Q: What surface does this nanobody cover on its target, a NIPSNAP protein from Flavobacteriaceae?

Target: MITCHLKYIIDPYQLAAFEDYSKRWIKIVNRLGGQHHGYFMPSEGANNIAYALFSFPSFADYENYRKKMFSKDDKECVEAFKIAEDTRCIISYERNFLRPVFE

Starting nanobody: QVQLQESGGGLVQPGGSLRLSCAASGFRVGRREMSWVRQAPGEGREWVSSIDNNPGFKYYADSVKGRFTIARDNVKNTLYLLMDSLKSDDTAVYYCARDFDFFLPFNSWGQGTQVTVSS

Modelled complex:
């Protein structure tokens, strides 16, 4: 099992757009064979940093997810990406792959 | 100011090889997800390959896996696409992109570099 950690630098004037994007990606990851652990929006402190965590059983499953997320035939992905495209709510992001540890 | 300049395209025979380059300025290629996309005549943009900013995993479309290799040189601030075993279906203009920028309209792209595989 692998866990993807995303740190987003977002436009603080576009938080509502990023939240809409986030809700859509939770559903998309779960549909495409992942387990989404949630998006974490700014609350107290910096107003422009958000995080997301999701897992896949293997890198092969993650690779299949990546191919499907870029497919023009996947209407949900196209619609979600259009939010980011139209609003520029995502300024940058950083991705790390982590090994999860559970009790 | 962010700029991307593609080069290295050309005319090759089927089975030939090319190395594309993407010189970047205004940001560090090692700190961003970088991608190659292509557009054949009369077609929409097709994602080809990506390399993560950290840890640098490489991803390929099924149509190019095993034939193309994405790489970057952080010292030269340059992204590469090594293309082997070229087919006529690989004929396209190739563009590099930063992050999610491959979803943007073409006016946010460089000129690209033409690859033509004649058969």
């Amino acid at each position: 099992m692998i866990t993807c950690h995303l740190k987003y630098i977002i436009d603080p004037y576009q938080l509502a757009a990023f939240e809409d994007y986030s809700k859509r990606w939770i559903k998309i990851v779960n549909r495409l064979g992942g387990q989404h652990h949630g998006y974490f929006m700014p609350s107290e402190g910096a107003n422009n940093i958000a995080y997301a965590l999701f897992s896949f059983p293997s890198f092969a499953d993650y690779e299949n997810y990546r191919k499907k997320m870029f497919s023009k035939d996947d209407k949900e992905c196209v619609e979600a990406f259009k939010i980011a495209e139209d609003t520029r709510c995502i300024i940058s992001y950083e991705r790390n792959f982590l090994r999860p540890v559970f009790e | 100011q962010v700029q991307l300049q593609e080069s290295g395209g050309g005319l090759v025979q089927p089975g030939g090889s090319l190395r594309l380059s993407c010189a970047a300025s205004g940001f560090r290629v090692g700190r961003r997800e970088m991608s190659w996309v292509r557009q054949a005549p009369g077609e929409g943009r097709e994602w080809v390959s990506s390399i993560d900013n950290n840890p640098g995993f490489k991803y390929y479309a099924d149509s190019v896996k095993g034939r193309f290799t994405i790489a970057r040189d952080n010292v030269k601030n340059t992204l590469y696409l090594l293309m082997d075993s070229l087919k006529s279906d690989d004929t396209a203009v190739y563009y590099c992109a930063r992050d999610f920028d491959f979803f943007l309209p073409f006016n946010s792209w460089g000129q690209g570099t033409q690859v033509t595989v004649s058969s």

A: It covers adjoining helices and strands, where aromatic side chains lie among charged ones. The target's Arg66 and Arg95 form salt bridges with the binder's Glu33 and Asp52, while its Phe70, Phe81 and Tyr93 meet CDR3. Numbering is sequential along each chain, not by an antibody scheme. Every structure and binding verdict here comes from computation, not experiment.

Q: Round 1 changes Phe100 to Tyr and Phe102 to Leu in CDR3. What happens?

A: The variant ranks worse than the starting design, which remains the incumbent. Phe100 originally lies against the target's Ile90 and Tyr93, and Phe102 against its Phe70. The variant has no reliable pose, so disturbed aromatic packing is only an inference.

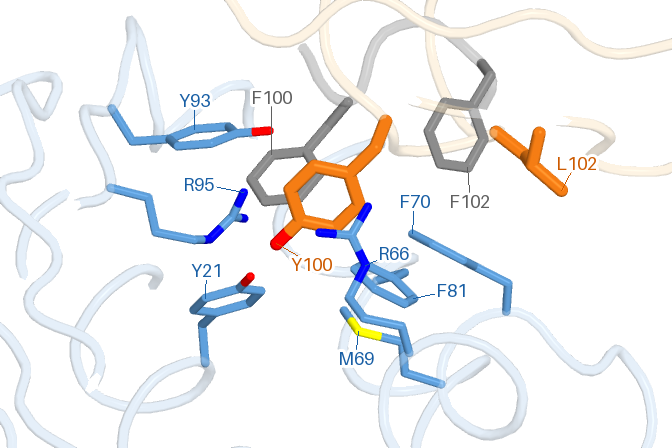
Phe100 to Tyr and Phe102 to Leu are overlaid on the earlier pose near target Phe70 and Tyr93, with old side chains gray, new ones orange and target residues blue. Each close-up shows one of several predicted models, with close polar atoms joined by dashes; a bond that most other predictions lack is treated as absent in the text.

Q: What about Ser50 to Asp in CDR2 with Asp99 to Ser in CDR3?

A: This pair underperforms in silico. Ser50 grazes the target's Arg66, and Asp99 rests on its Tyr93. An acid near arginine sounds attractive, but the variant cannot be placed with confidence, so no new salt bridge can be claimed.

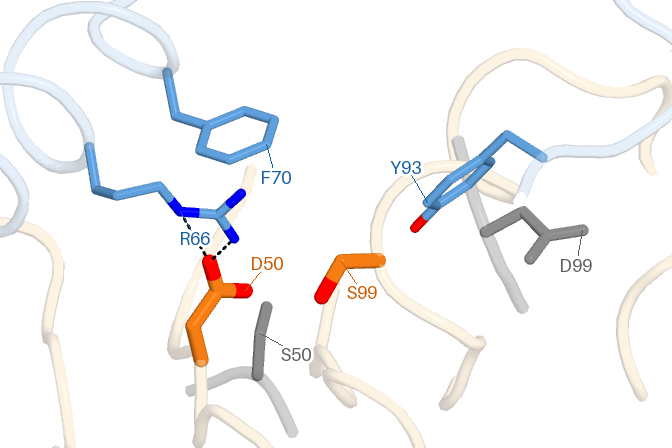
Ser50 to Asp and Asp99 to Ser appear with target Arg66, Phe70 and Tyr93.

Q: And round 3, Phe57 to Met in CDR2 with Phe102 to Met?

A: It ranks about the same, and the incumbent stays. Met57 keeps the target's Phe59 but loses its Phe97, while Met102 still meets its Phe70. Flexible, nonpolar methionine apparently stands in for the rings in this pose.

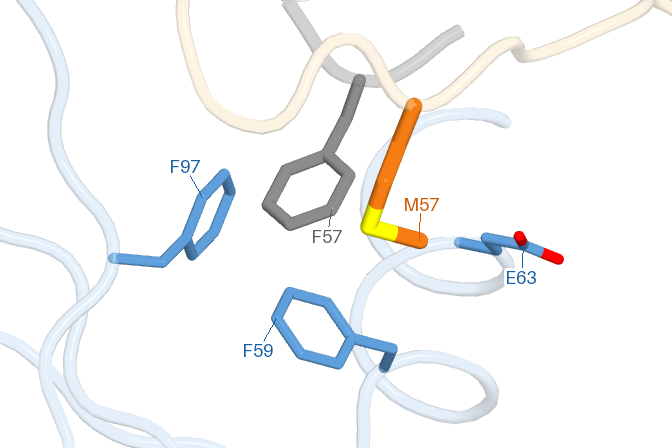
Phe57 to Met is shown beside target Phe59 and Phe97.

Q: How do Glu33 to Ser in CDR1 and Leu104 to Thr in CDR3 fare?

A: They are predicted to destabilize the complex. Glu33 pairs with the target's Arg66 and Arg95 and hydrogen bonds to its Tyr93; Leu104 touches its Arg88. Serine lacks glutamate's charge and reach, a plausible cause, though no dependable pose emerges.

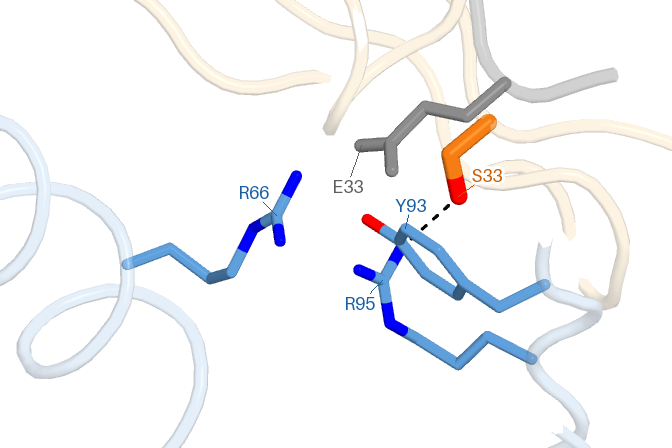
Glu33 to Ser is shown with target Arg66, Tyr93 and Arg95.

Q: Round 5 changes Val29 to Phe and Arg32 to Tyr, both in CDR1. The result?

A: It is a poorer predicted binder. Val29 has no lasting contact, and Arg32 only brushes the target's Ile91 and Ser92. These sparse contacts do not explain why the variant's placement becomes uncertain.

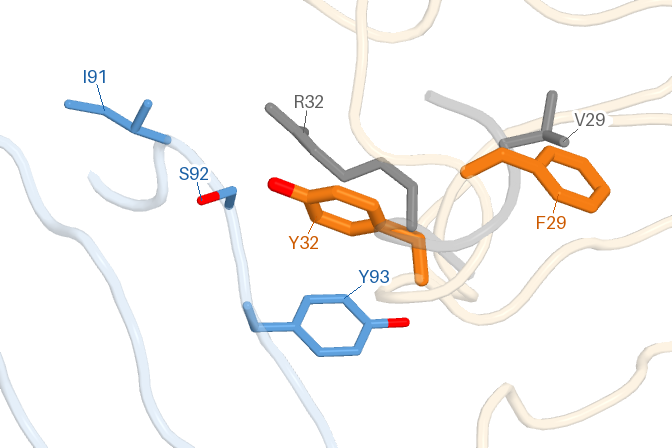
Val29 to Phe and Arg32 to Tyr appear with target Ile91, Ser92 and Tyr93.

Q: What of Glu33 to Arg with Phe100 to Leu?

A: The variant is predicted to bind more weakly and has no trustworthy pose. Arg33 would bring positive charge toward the target's Arg66 and Arg95, probably repelling them, while Leu100 gives up the ring that meets its Ile90 and Tyr93.

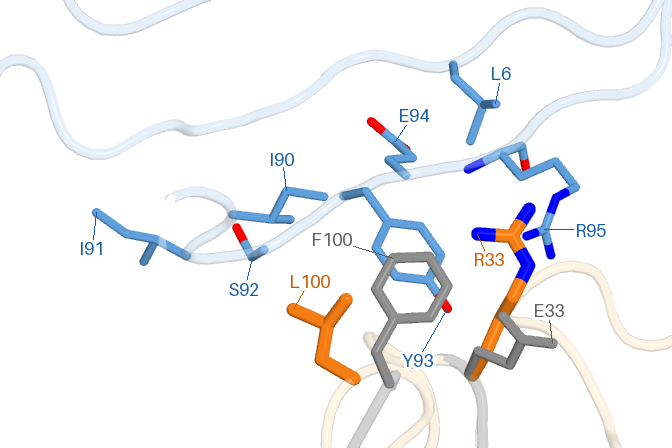
Glu33 to Arg and Phe100 to Leu are overlaid on the earlier pose near target Ile90, Tyr93 and Arg95.

Q: And at the same positions, Glu33 to Tyr with Phe100 to Trp?

A: This also ranks worse, with no settled placement. Tyrosine cannot form salt bridges with the target's arginines, and tryptophan may crowd its Ile90 and Tyr93. Either could be responsible.

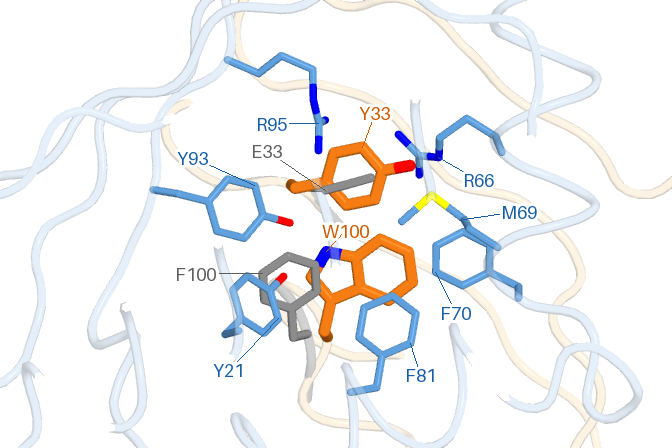
Glu33 to Tyr and Phe100 to Trp are overlaid on the earlier pose near target Arg66, Tyr93 and Arg95.

Q: Round 8 changes Asp101 to Glu and Pro105 to Ser in CDR3. How does it compare?

A: It far outperforms the incumbent in silico, and both substitutions carry forward. Pro105 hardly reaches the target's Glu85, whereas Ser105 hydrogen bonds to it through side chain and backbone, as proline cannot. Position 101 has no steady contact before or after, though its share is not isolated. Elsewhere, the binder's Ser50 gains a hydrogen bond to target Arg66 as Asp52 loses that salt bridge.

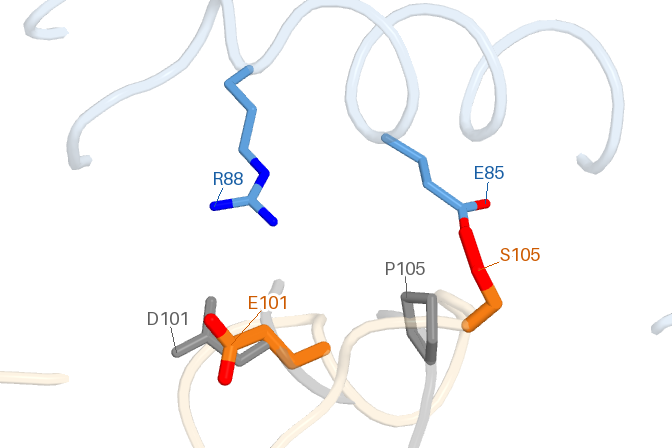
Asp101 to Glu and Pro105 to Ser appear with target Glu85 and Arg88.

Q: What follows from Phe103 to Ile and Leu104 to Phe in the same loop?

A: The pair is predicted to stabilize the complex, giving a new incumbent. Beforehand, Phe103 lies against the target's Phe70, Ser71, Lys72, Val78 and Phe81, and Leu104 against its Phe81 and Glu85. The pose then shifts: Phe104 takes over Phe103's patch, Ile103 keeps target Phe70, and Asp52 regains its bridge to target Arg66. The patch may suit a ring with a nonpolar neighbor.

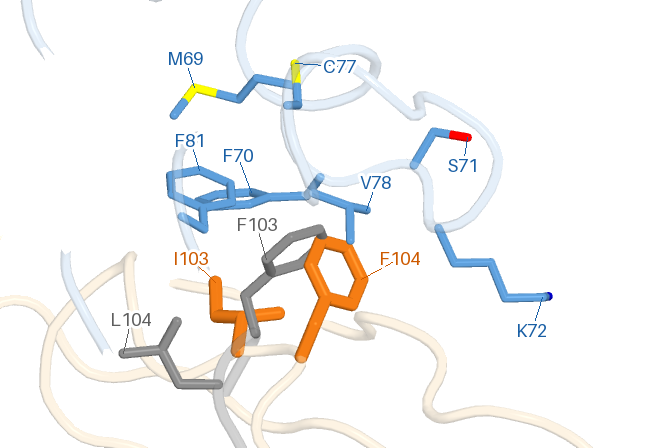
Phe103 to Ile and Leu104 to Phe appear with target Phe70, Lys72, Val78 and Phe81.

Q: Round 10 has Phe102 to Met and Phe104 to Leu. Where does it rank?

A: It ranks far worse. Phe102 now rests on the target's Glu85 and Arg88, but Met102 merely grazes its Ile90. Leu104 retains only Phe81 of the target patch. The lost packing probably matters, so methionine's earlier tolerance at 102 may not transfer to this pose.

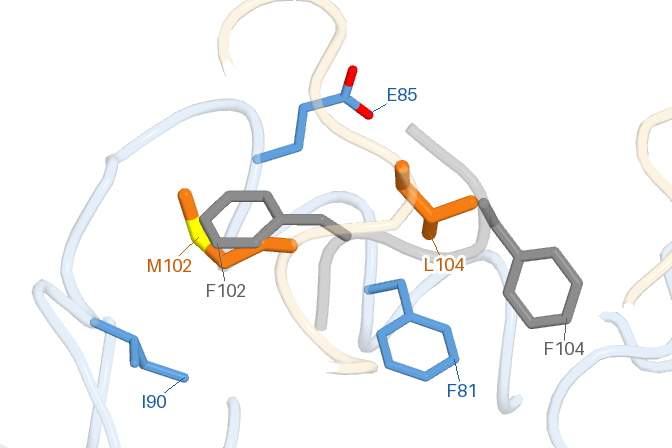
Phe102 to Met and Phe104 to Leu appear near target Phe81, Glu85 and Ile90, with the old binder overlaid on the new pose.

Q: How about Ile103 to Leu with Ser105 to Asp?

A: That is a much poorer predicted binder. Leu103 keeps the target's Phe70 and adds its Phe81, but Asp105 loses the hydrogen bond to its Glu85. Repulsion between the acids is a reasonable suspect, and the binder's Asp52 also loses its bridge to target Arg66.

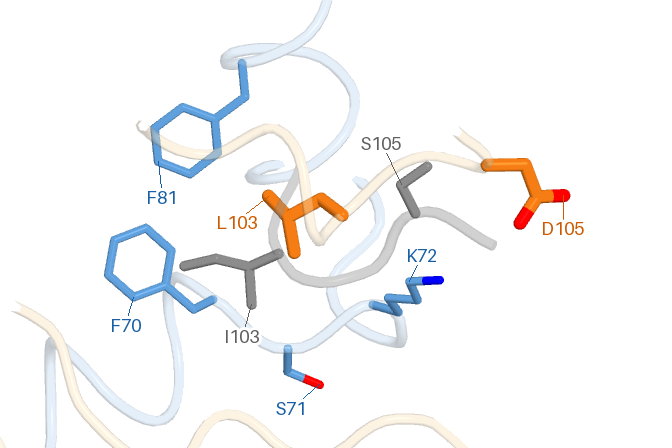
Ile103 to Leu and Ser105 to Asp appear with target Phe70 and Phe81, with the old binder overlaid on the new pose.

Q: And Glu33 to Tyr with Phe104 to Arg?

A: They are predicted to destabilize the complex greatly, leaving no credible pose. The variant removes the acid that pairs with the target's arginines and puts a charge where a ring meets its Phe70, Val78 and Phe81. Both plausibly hurt.

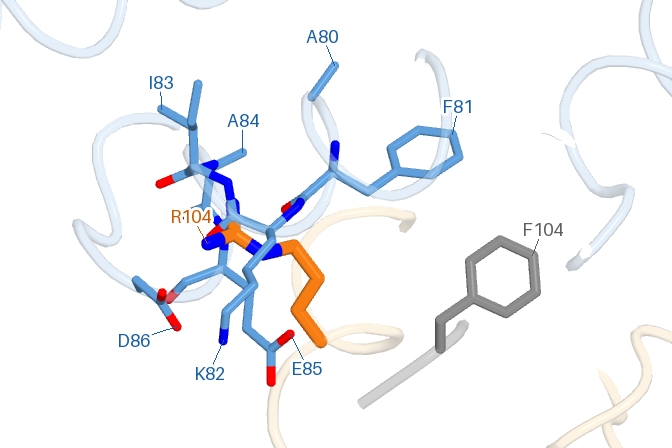
Phe104 to Arg is overlaid on the earlier pose near target Phe81, Lys82 and Glu85.

Q: Round 13 changes Glu101 to His and Ser105 to His. What is the verdict?

A: It underperforms badly in silico. His101 keeps Glu101's present contact with the target's Ala84 and adds its Ile90, which the binder's Phe100 loses. His105 touches target Glu85 without serine's hydrogen bond, suggesting that contact alone is insufficient there.

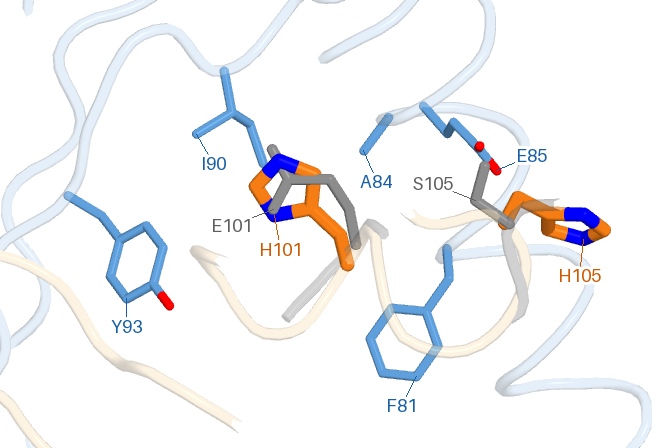
Glu101 to His and Ser105 to His appear with target Ala84, Glu85 and Ile90.

Q: What do Arg32 to Phe and, in CDR2, Tyr59 to Gln do?

A: The variant is predicted to bind far more weakly. In the incumbent, Arg32 hydrogen bonds to the backbone of target Ile91; Phe32 only skims the neighboring Ser92. Gln59 gains a hydrogen bond to the target's Arg66 but loses tyrosine's packing against its Tyr62. That gain apparently cannot cover the losses.

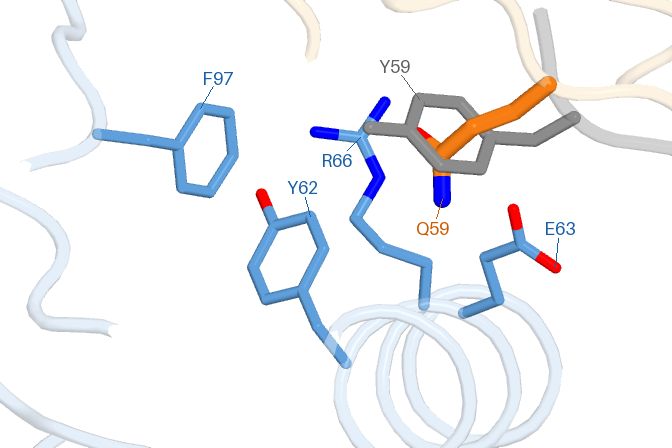
Tyr59 to Gln is shown with target Tyr62, Glu63 and Arg66.

Q: Round 15 pairs Phe57 to His with Phe104 to Tyr. How does it do?

A: It ranks worse. His57 preserves contact with the target's Phe59 and Phe97. Tyr104 hydrogen bonds to the backbone of its Phe70 and Lys72 but loses its Phe81, hinting that nonpolar packing is worth more here than added polar bonds.

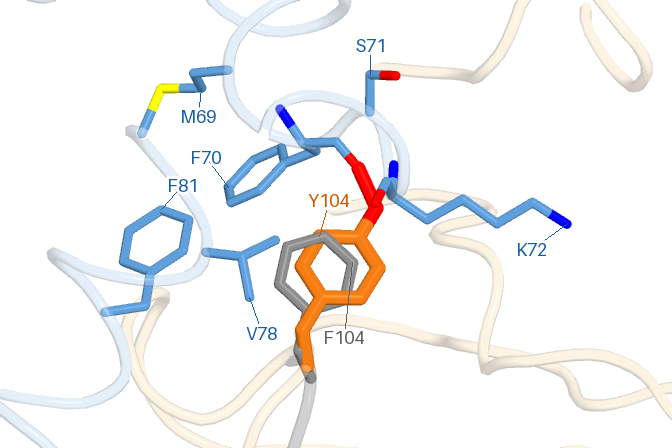
Phe104 to Tyr is shown with target Phe70, Lys72, Val78 and Phe81.

Q: And Gly30 to Ser in CDR1 with Phe102 to Gly?

A: A far poorer predicted binder results, with no reliable placement. Gly30 has no persistent contact to lose. Gly102 removes the ring lying on the target's Glu85 and Arg88 and may also loosen CDR3.

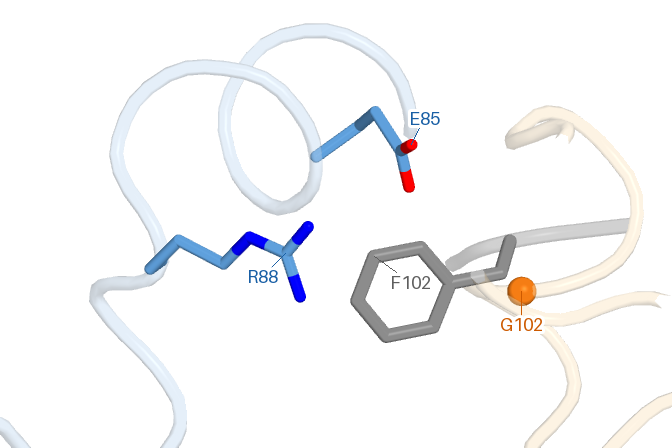
Phe102 to Gly is shown beside target Glu85 and Arg88.

Q: Round 17 pairs Phe57 to His with Phe100 to Lys. How does it do?

A: It is predicted to bind more tightly and becomes the incumbent. His57 again keeps the target's Phe59 and Phe97. Like Phe100, Lys100 lies against the target's Phe70, Phe81 and Tyr93, but it gives up Ile90 and adds hydrogen bonds to target Tyr8 and Tyr21. Its long carbon chain and polar tip seem to suit this tyrosine-lined site despite the like charge of target Arg95 nearby, although lysine is never tested alone.

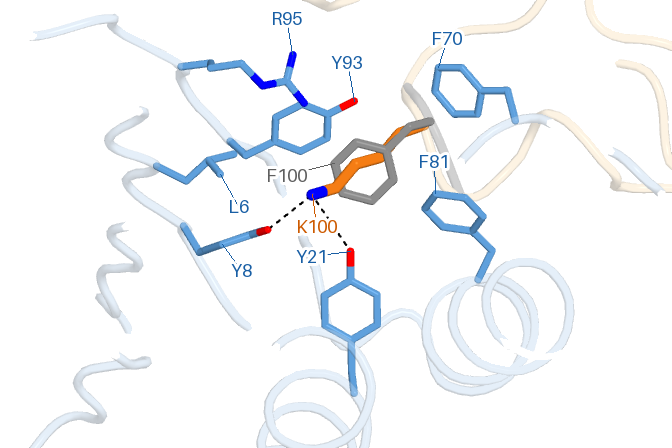
Phe100 to Lys is shown among target Tyr8, Tyr21, Phe81, Tyr93 and Arg95.

Q: What about Asn53 to Asp in CDR2 with Phe102 to Val?

A: The pair underperforms by a wide margin in silico. Either residue at 53 only brushes the target's Tyr93, Glu94 and Arg95. Val102 keeps the target's Glu85 but loses its Arg88, and Lys100 loses target Tyr8. The ring at 102 may help position the loop.

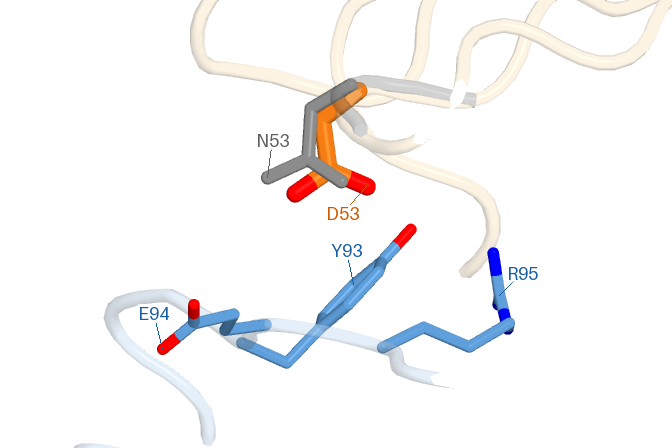
Asn53 to Asp is shown with target Tyr93, Glu94 and Arg95.

Q: And Glu33 to Tyr with Ser105 to Gly?

A: This ranks far worse, and its pose is uncertain. The likely costs are the salt bridges to the target's Arg66 and Arg95 and the hydroxyl that bonds to its Glu85.

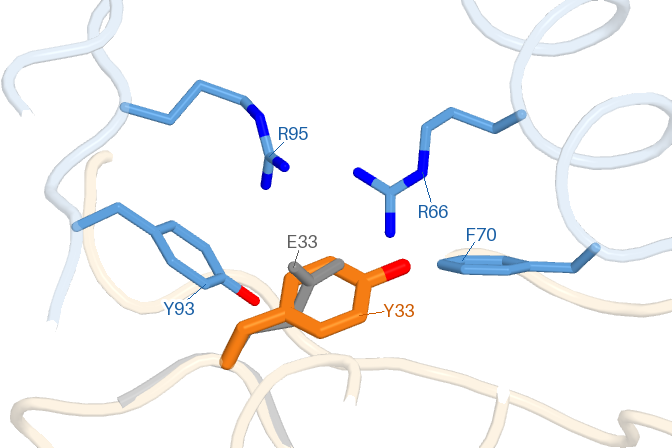
Glu33 to Tyr is overlaid on the earlier pose near target Arg66, Tyr93 and Arg95.

Q: Which design is best overall?

A: The round 17 design, a far better predicted binder than the start. It carries Phe57 to His, Phe100 to Lys, Asp101 to Glu, Phe103 to Ile, Leu104 to Phe and Pro105 to Ser, and its interface is modelled with confidence.

Its sequence: QVQLQESGGGLVQPGGSLRLSCAASGFRVGRREMSWVRQAPGEGREWVSSIDNNPGHKYYADSVKGRFTIARDNVKNTLYLLMDSLKSDDTAVYYCARDKEFIFSFNSWGQGTQVTVSS

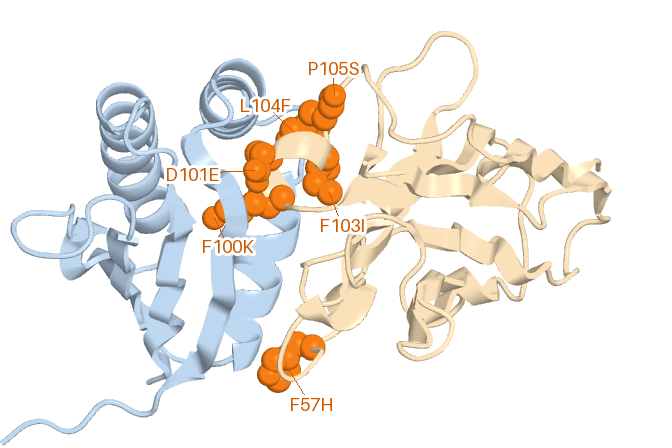
The whole final complex shows the target in pale blue and the binder in pale orange, with side chains that differ from the start as orange spheres.

Q: So what does this target want from a binder?

A: The predictions favor acids at binder positions 33 and 52, facing the target's Arg66 and Arg95, with the binder's Arg32 and Tyr59 retained. In CDR3 they favor lysine at 100, reaching the target's Tyr8 and Tyr21; phenylalanine at 102, against its Glu85 and Arg88; isoleucine at 103 and phenylalanine at 104, covering the patch around its Phe70 and Phe81; and a small hydrogen bond donor, serine, at 105 for its Glu85. Binder position 57 appears more tolerant.

Because substitutions come in pairs, these individual preferences are inferences. The predictions argue against removing the acid at 33, shrinking the ring at 102 in the final pose, putting a smaller or more polar residue at 104, or trading away the serine hydrogen bond at 105.